# Designing an antibody Fv against a stress responsive A/B barrel domain

The target is a stress responsive A/B barrel domain from Bacteroidia.

Target sequence: MIKHLVLFKLKAFATEAAKTAKLNEIKKSLEALPATIKVIKSLEVGINVNPDEDYDIALSVEVETMDDLEIYAKHPDHVACGAILRAVMQSRACVDYLI

Starting Fv, numbered sequentially along each chain (H: marks heavy-chain residues and L: light-chain residues; target residues have no prefix): VH: QVQLVESGGGVVQPGRSLRLSCAASGFTVIDYQMHWVRQAPGKGLEWVAVIVQGSDEKYYADSVKGRFTISRDNSKNTLYLQMNSLRAEDTAVYYCARALMDRRNQPVGFEIWGQGTMVTVSS VL: DIQMTQSPSTLSASVGDRVTITCRASQSVGSSLAWYQQKPGKAPKLLIYKASTLQSGVPLRFSGSGSGTEFTLTISSLQPDDFATYYCQQLYEGLTFGQGTKVEIK

In silico complex, binder last:
């Protein structure tokens, strides 16, 4: 089993309301993926509640194999989520590890 | 030394246009979220407009939307407010301000202000 | 727009007094609130941001508290330099200011 753990930091927004709305949009888009991407064994999205930490949102995905991770990454619905994120993302960090 | 200096205020008739300038020194305007705030004589502060750092996204108070445009010229390190279709209620001292940003790239207050420039709209 | 209502509008006090100014938002702004001091003919000066964080160089007698819809600015022992007008500002949506509170010498 592979854990795919990703952290995202968004670009600046003029207001907290605009940032919150975008984070909720991203969360909803990511949470919809298990319905269409069958290699996903589990998926969790968390929005940062600690104002003293830099990253805004975390994605945790479990898949069986590295081949399944590639299927997940190239799936059209995942690519669409990636487009939403790239429009507003400042930085990204990721680790893939065995569980 | 960080400084903001507004200019371009004056007396104008209703329906006319005016452009305010805000010259920045000691920092680069594109790297910061920049605002315009106004204060009518004897009144409180009213937020007017923002330009977001790096992206050139712009937002306006409802009272000025469609009439005012915020912009910047990176080569001159200067912020602008183009004010069209001016009304008597636009009479105010206009300040430019630099936002203080938190670790999440979000504005938490206005840390640097200029001295203000007076705009009077009267017949 | 989120309306910000300060009370009182004017406050008379003596040097050494404890002064409390309140600010109420028409809807929750979380902790996205700043306090400013303004003296006649001058630009505002940032005192407090994130409801309770003191800006660098601001005297320790200033403090802020609250979250959501209700906030207070407290001056623990009023000094001659503190006679001014004070504004709150929400930075959650639309970046609106309160109407101001003038602190006058009694």
């Amino acid at each position: 089993m592979i854990k795919h753990l990703v952290l995202f930091k968004l670009k600046a927004f003029a207001t907290e309301a605009a940032k919150t709305a975008k984070l909720n949009e991203i969360k909803k888009s990511l949470e919809a993926l298990p319905a269409t991407i069958k290699v996903i064994k589990s998926l969790e999205v968390g929005i940062n509640v600690n104002p003293d930490e830099d990253y805004d949102i975390a994605l945790s995905v479990e898949v069986e194999t590295m081949d399944d991770l590639e299927i997940y990454a190239k799936h059209p619905d995942h690519v669409a989520c990636g487009a939403i994120l790239r429009a507003v993302m400042q930085s990204r960090a990721c680790v893939d590890y065995l569980i | 030394q960080v400084q903001l200096v507004e200019s371009g205020g004056g007396v104008v008739q209703p329906g006319r246009s005016l452009r305010l300038s805000c010259a920045a020194s000691g920092f680069t305007v594109i790297d910061y979220q920049m605002h315009w705030v106004r204060q009518a004589p004897g009144k409180g502060l009213e937020w007017v407009a923002v330009i977001v750092q790096g992206s050139d996204e712009k937002y306006y108070a409802d009272s000025v939307k469609g009439r005012f445009t915020i912009s910047r010229d990176n080569s001159k390190n200067t912020l602008y407010l183009q004010m069209n279709s001016l009304r008597a209620e636009d009479t105010a001292v206009y300040y430019c301000a630099r936002a203080l940003m938190d670790r999440r790239n979000q504005p938490v207050g206005f840390e640097i202000w200029g001295q203000g420039t007076m705009v009077t709209v009267s017949s | 727009d989120i309306q910000m209502t300060q009370s009182p509008s004017t406050l008379s006090a003596s040097v050494g007094d404890r002064v409390t100014i309140t600010c109420r938002a028409s809807q929750s702004v979380g902790s996205s609130l700043a306090w400013y001091q303004q003296k006649p003919g001058k630009a505002p000066k940032l005192l407090i941001y994130k409801a309770s964080t003191l800006q660098s160089g601001v005297p320790l007698r200033f403090s802020g508290s609250g979250s959501g819809t209700e906030f207070t600015l407290t001056i623990s022992s009023l000094q001659p330099d503190d006679f001014a007008t004070y504004y709150c500002q929400q930075l959650y949506e639309g970046l609106t200011f309160g109407q101001g509170t003038k602190v006058e010498i009694k």

All structures and binding effects here are computed predictions, untested by experiment.

## Step 1: H:Q106→L

True or false: relative to the starting design, H:Q106→L would favor binding.

Prediction: True. This CDR-H3 glutamine hydrogen-bonds to the backbone of F13 and T15. Leucine gives up those bonds and rests against E16 and K19, while H:N105 gains a backbone bond with F13 and L:S32 bonds to E16. A nonpolar side chain may let its neighbors fit better. This becomes the baseline.

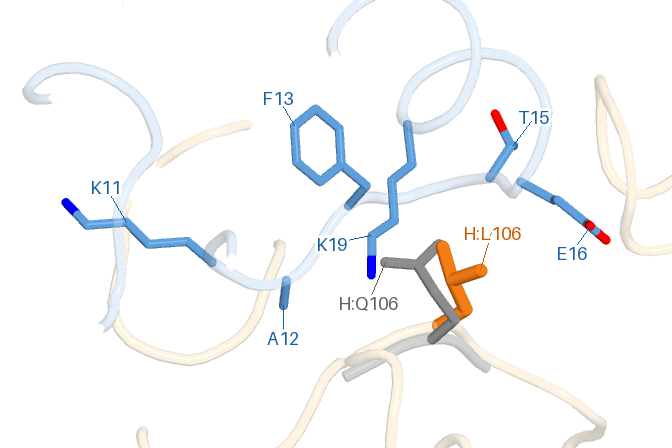
H:Q106→L near F13, T15, E16 and K19, with the old side chain gray, the new one orange and the target blue. Throughout, dashed lines are the polar contacts of just the one model drawn; the text goes by what most predictions agree on, which may be fewer bonds.

## Step 2: H:D102→S

Which way does H:D102→S shift affinity?

Prediction: Upward. Neither residue holds a steady target contact, so the effect is probably indirect. Neighboring H:R104 loses its E16 salt bridge and settles against N48 and D54. Removing a negative charge may suit a loop facing acidic residues. The serine joins the baseline.

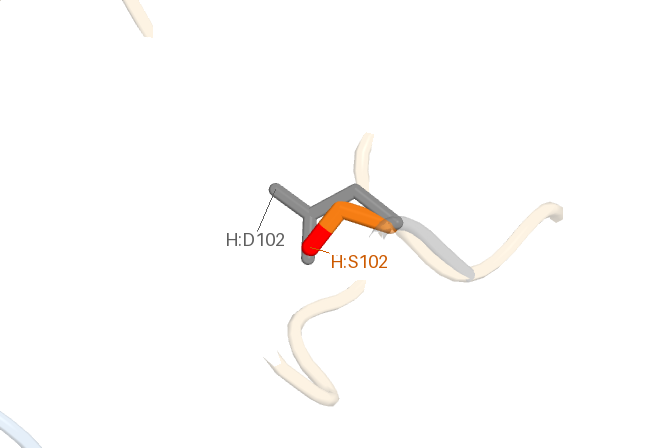
H:D102→S, with no target residue close enough to draw.

## Step 3: H:R103→T and L:L95→A

How do H:R103→T and L:L95→A affect binding?

Prediction: Negatively. Threonine keeps the backbone bond to K9 but loses arginine's D54 salt bridge and its hold on D52. In CDR-L3, alanine no longer reaches T15. Either loss could be responsible, and the baseline stays.

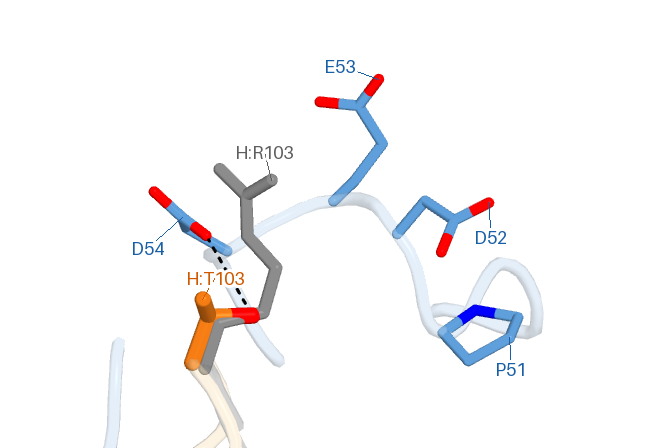
H:R103→T beside D52, E53 and D54.

## Step 4: H:R104→K and H:N105→Y

Do H:R104→K and H:N105→Y improve binding, or are they a liability?

Prediction: They are a major liability. Lysine preserves the D56 salt bridge but shifts from N48 and D54 toward P51, E53 and Y55. Tyrosine bonds to K9, giving up asparagine's hydrogen bonds with L10, F13 and Q90. Its ring may be too bulky, though the two effects cannot be separated. Neither is kept.

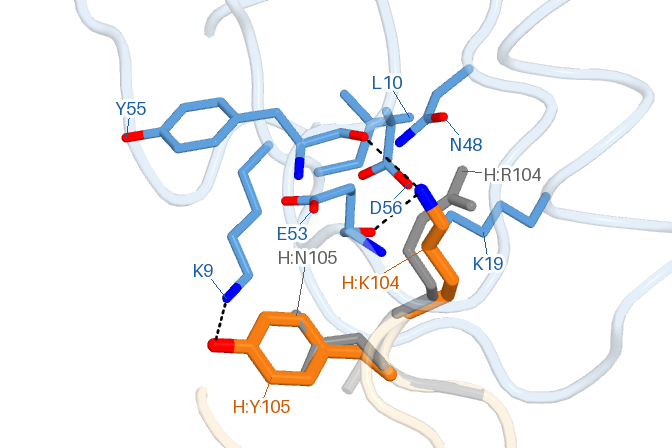
H:R104→K and H:N105→Y among K9, L10, N48 and D56.

## Step 5: H:N105→L

Is H:N105→L better, worse or the same as the baseline for binding?

Prediction: Worse. Leucine lies against K9 and A12, but the bonds with L10, F13 and Q90 disappear. Since it is close to asparagine in size, the missing polar group is the likely cause. Asparagine stays.

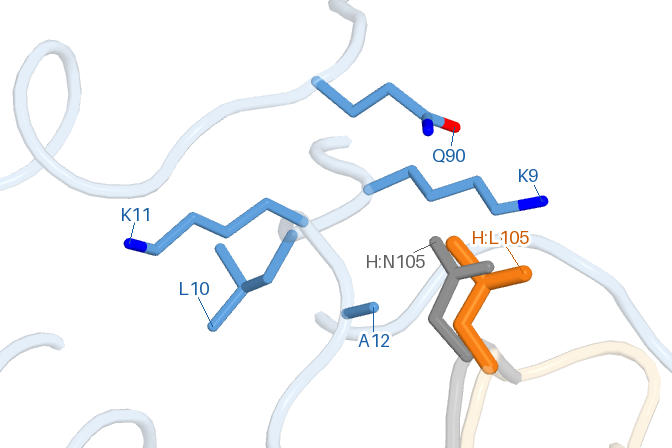
H:N105→L near L10, A12 and Q90.

## Step 6: H:V52→I

After H:V52→I, how well does the antibody bind?

Prediction: Probably about as well as before. Both CDR-H2 side chains sit against A12 and A14, and the extra carbon finds no new partner. The baseline keeps valine.

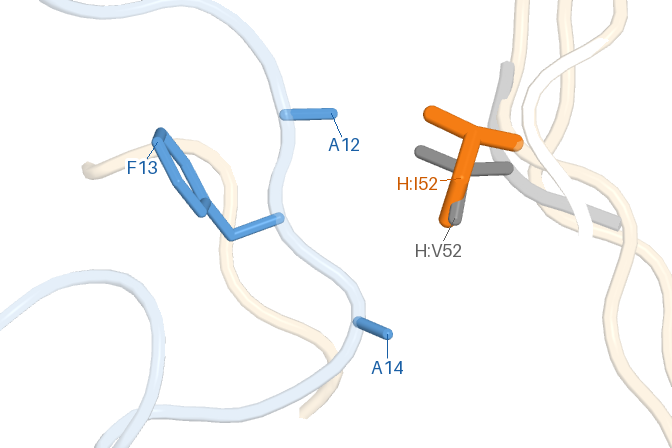
H:V52→I beside A12, F13 and A14.

## Step 7: H:L106→Q

True or false: relative to the baseline, H:L106→Q would favor binding.

Prediction: False; it would strongly disfavor binding. Glutamine recovers its bonds to F13 and T15, but H:N105 loses its F13 backbone bond and its contact with K11. This mirrors step 1, suggesting that glutamine's bonds come at its neighbor's expense. Leucine remains.

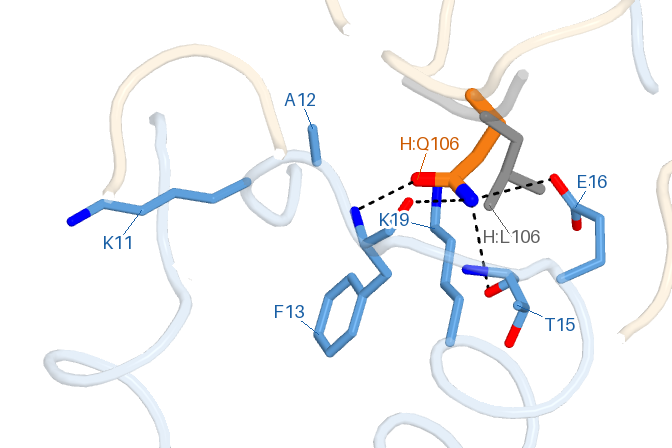
H:L106→Q near F13, T15, E16 and K19.

## Step 8: H:P107→G and L:Y92→E

In which direction do H:P107→G and L:Y92→E move affinity?

Prediction: Sharply downward. Glycine loses proline's contact with A14 and may loosen CDR-H3. Glutamate gives up tyrosine's packing on E16 and A17, along with the E16 backbone bond, and puts a negative charge beside acidic E16. Both could contribute, and both are dropped.

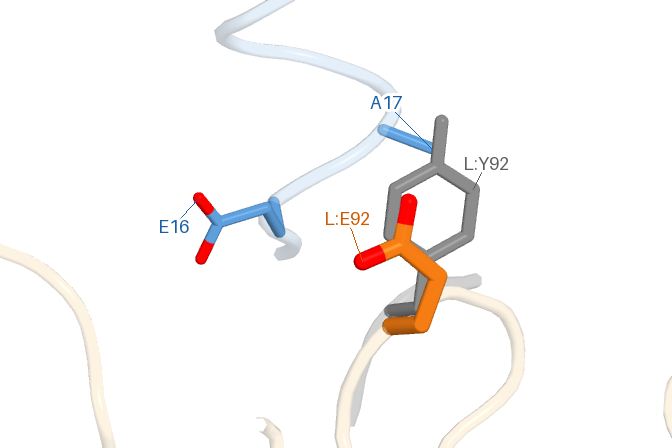
L:Y92→E beside E16 and A17.

## Step 9: H:P107→K

What is the effect of H:P107→K on binding?

Prediction: Strongly negative. Lysine hydrogen-bonds to the backbone of A14, where proline simply nestled. As in step 8, H:N105 loses its hold on K11 and F13, which suggests that proline's rigid ring helps position the loop. The baseline is unchanged.

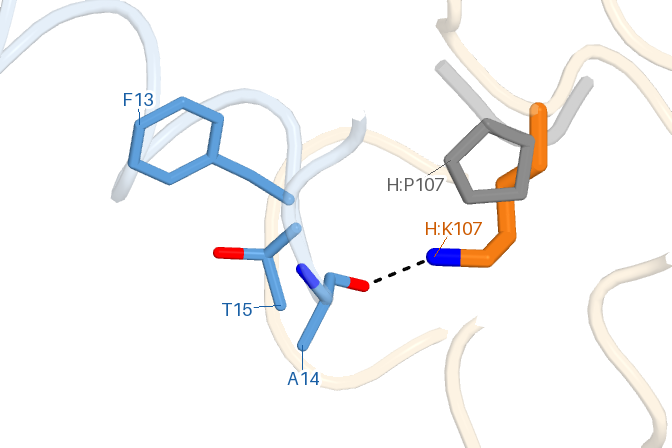
H:P107→K near F13, A14 and T15.

## Step 10: H:Q33→N and L:G30→R

Do H:Q33→N and L:G30→R help binding or hinder it?

Prediction: They help. In CDR-H1, glutamine only grazes F13 and A14, whereas the shorter asparagine bonds to the F13 backbone. In CDR-L1, arginine forms a salt bridge with E16 where glycine had no lasting contact. L:Y92 also gains a bond to T15. Neither replacement can be credited alone, and both enter the baseline.

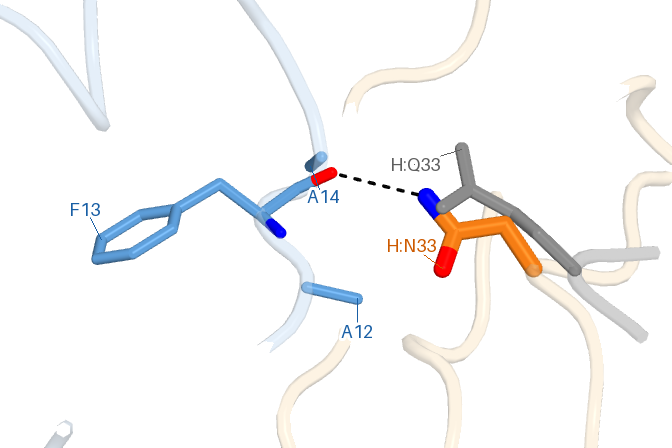
H:Q33→N beside A12, F13 and A14.

## Step 11: H:Y59→I and L:Y92→F

With H:Y59→I and L:Y92→F, is binding better, worse or the same?

Prediction: About the same. Isoleucine takes over the contact with A14. Phenylalanine retains tyrosine's packing on E16 and A17 and its backbone bonds, so that hydroxyl looks dispensable. The baseline keeps both tyrosines.

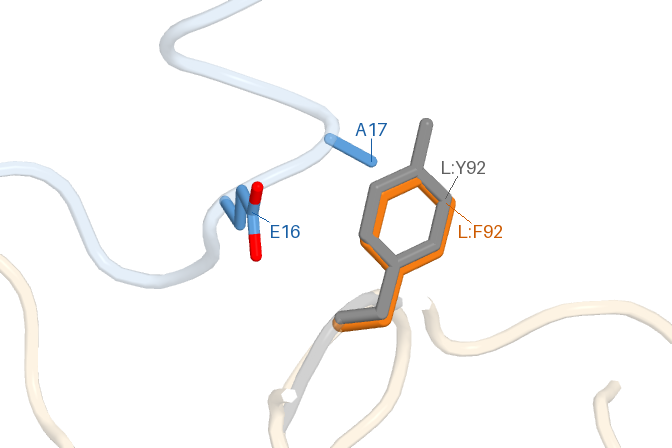
L:Y92→F against E16 and A17.

## Step 12: H:N105→M

How well does the antibody bind after H:N105→M?

Prediction: Probably less well than before. Methionine touches K9, K11 and A12 and preserves the F13 backbone bond, but loses the bonds to L10 and Q90. Every replacement tried here loses those, pointing to asparagine's amide as the useful feature. Asparagine is retained.

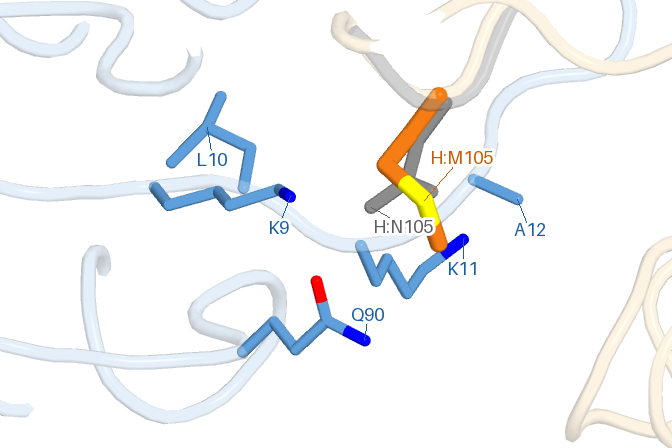
H:N105→M near L10, K11 and Q90.

## Step 13: L:L95→F

True or false: L:L95→F would improve on the baseline's binding.

Prediction: False; binding would be largely unaffected. Phenylalanine extends leucine's T15 contact to A14, while L:Y92 loses its bond to T15. The gain and loss may cancel. Leucine stays.

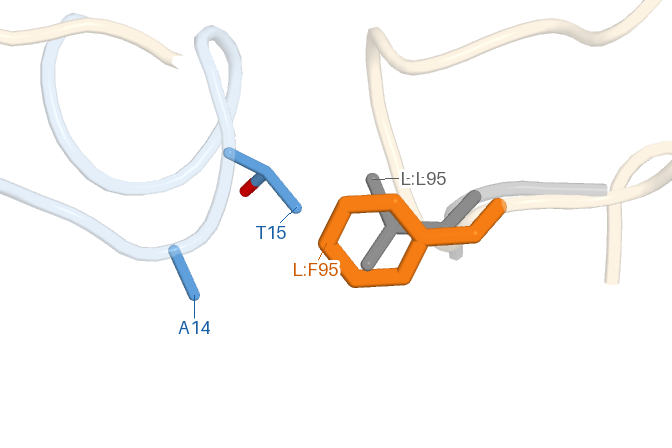
L:L95→F beside A14 and T15.

## Step 14: L:E93→K

Which way does L:E93→K move affinity?

Prediction: Neither; affinity is likely unchanged. Both side chains lean on A17 without forming a salt bridge, which may explain why reversing the charge matters little. The baseline keeps glutamate.

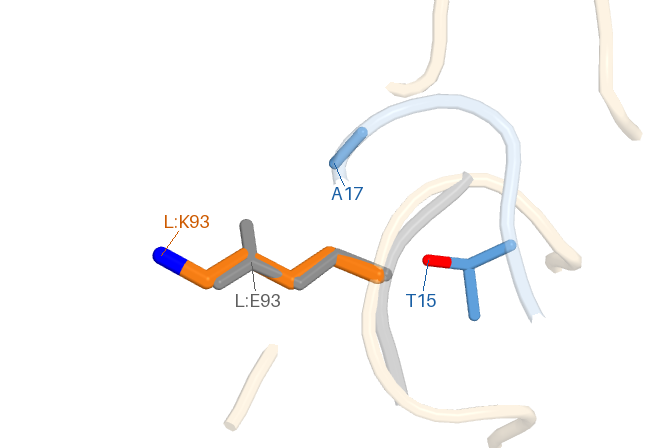
L:E93→K near T15 and A17.

## Step 15: H:Q53→K

What is the effect of H:Q53→K on binding?

Prediction: Neutral. Lysine rests on A12 as glutamine does, and its charge finds no partner. The L:Y92 bond to T15 lapses at no evident cost. Glutamine remains.

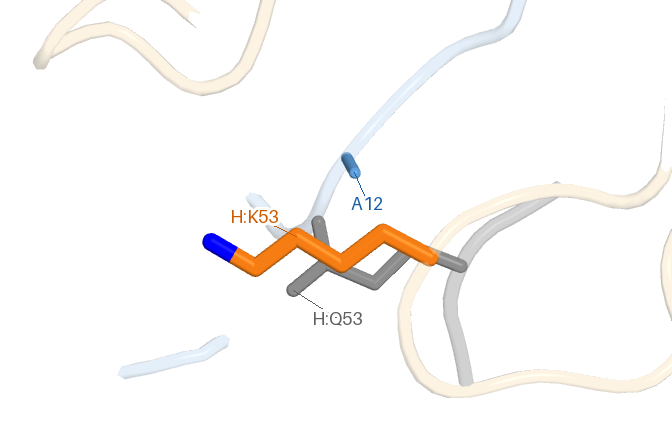
H:Q53→K beside A12.

## Step 16: H:R104→I and H:L106→H

Are H:R104→I and H:L106→H an improvement in binding or a liability?

Prediction: A serious liability. Isoleucine keeps the K19 backbone bond and touches P51, but loses arginine's D56 salt bridge and its contacts with N48, N50 and D54. Histidine touches E16 but no longer K19. Losing a positive charge at an acidic patch is a plausible cause, though neither replacement is isolated. The baseline stands.

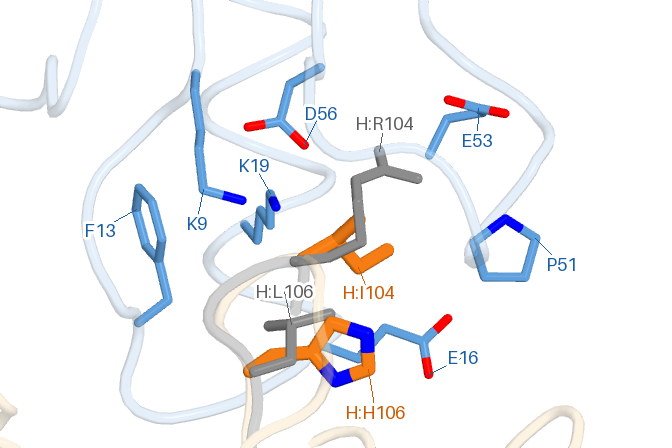
H:R104→I and H:L106→H near E16, K19, P51 and D56.

## The resulting design

The best design is the baseline from step 10, carrying H:Q33→N, H:D102→S, H:Q106→L and L:G30→R. It is predicted to bind far better than the starting Fv, with a confidently modeled interface.

Final sequence: VH: QVQLVESGGGVVQPGRSLRLSCAASGFTVIDYNMHWVRQAPGKGLEWVAVIVQGSDEKYYADSVKGRFTISRDNSKNTLYLQMNSLRAEDTAVYYCARALMSRRNLPVGFEIWGQGTMVTVSS VL: DIQMTQSPSTLSASVGDRVTITCRASQSVRSSLAWYQQKPGKAPKLLIYKASTLQSGVPLRFSGSGSGTEFTLTISSLQPDDFATYYCQQLYEGLTFGQGTKVEIK

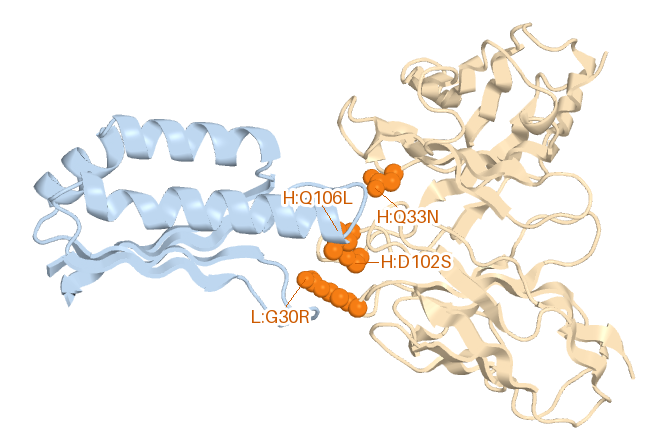
The whole final complex, with the target pale blue, the binder pale orange and side chains that differ from the start as orange spheres.

## What this target wants

The predictions favor an interface carried by CDR-H3, which grips the stretch from K9 to K19 and a neighboring acidic patch. The clearest preferences are asparagine at H:105 to bond with L10 and Q90, leucine at H:106 against E16 and K19, proline at H:107 against A14, and serine over aspartate at H:102.

Paired replacements give less certain support for arginines at H:103 and H:104, facing D54 and D56. The same goes for asparagine at H:33 near F13, arginine at L:30 opposite E16, and an aromatic ring at L:92. H:52, H:53, H:59, L:93 and L:95 accept the similar-sized or larger side chains tried, without predicted gain.

The models argue against hydrophobic side chains at H:105, glutamine at H:106, replacing H:P107 and, more tentatively, placing an acid beside E16. They also suggest judging a new hydrogen bond by what it costs the rest of the loop.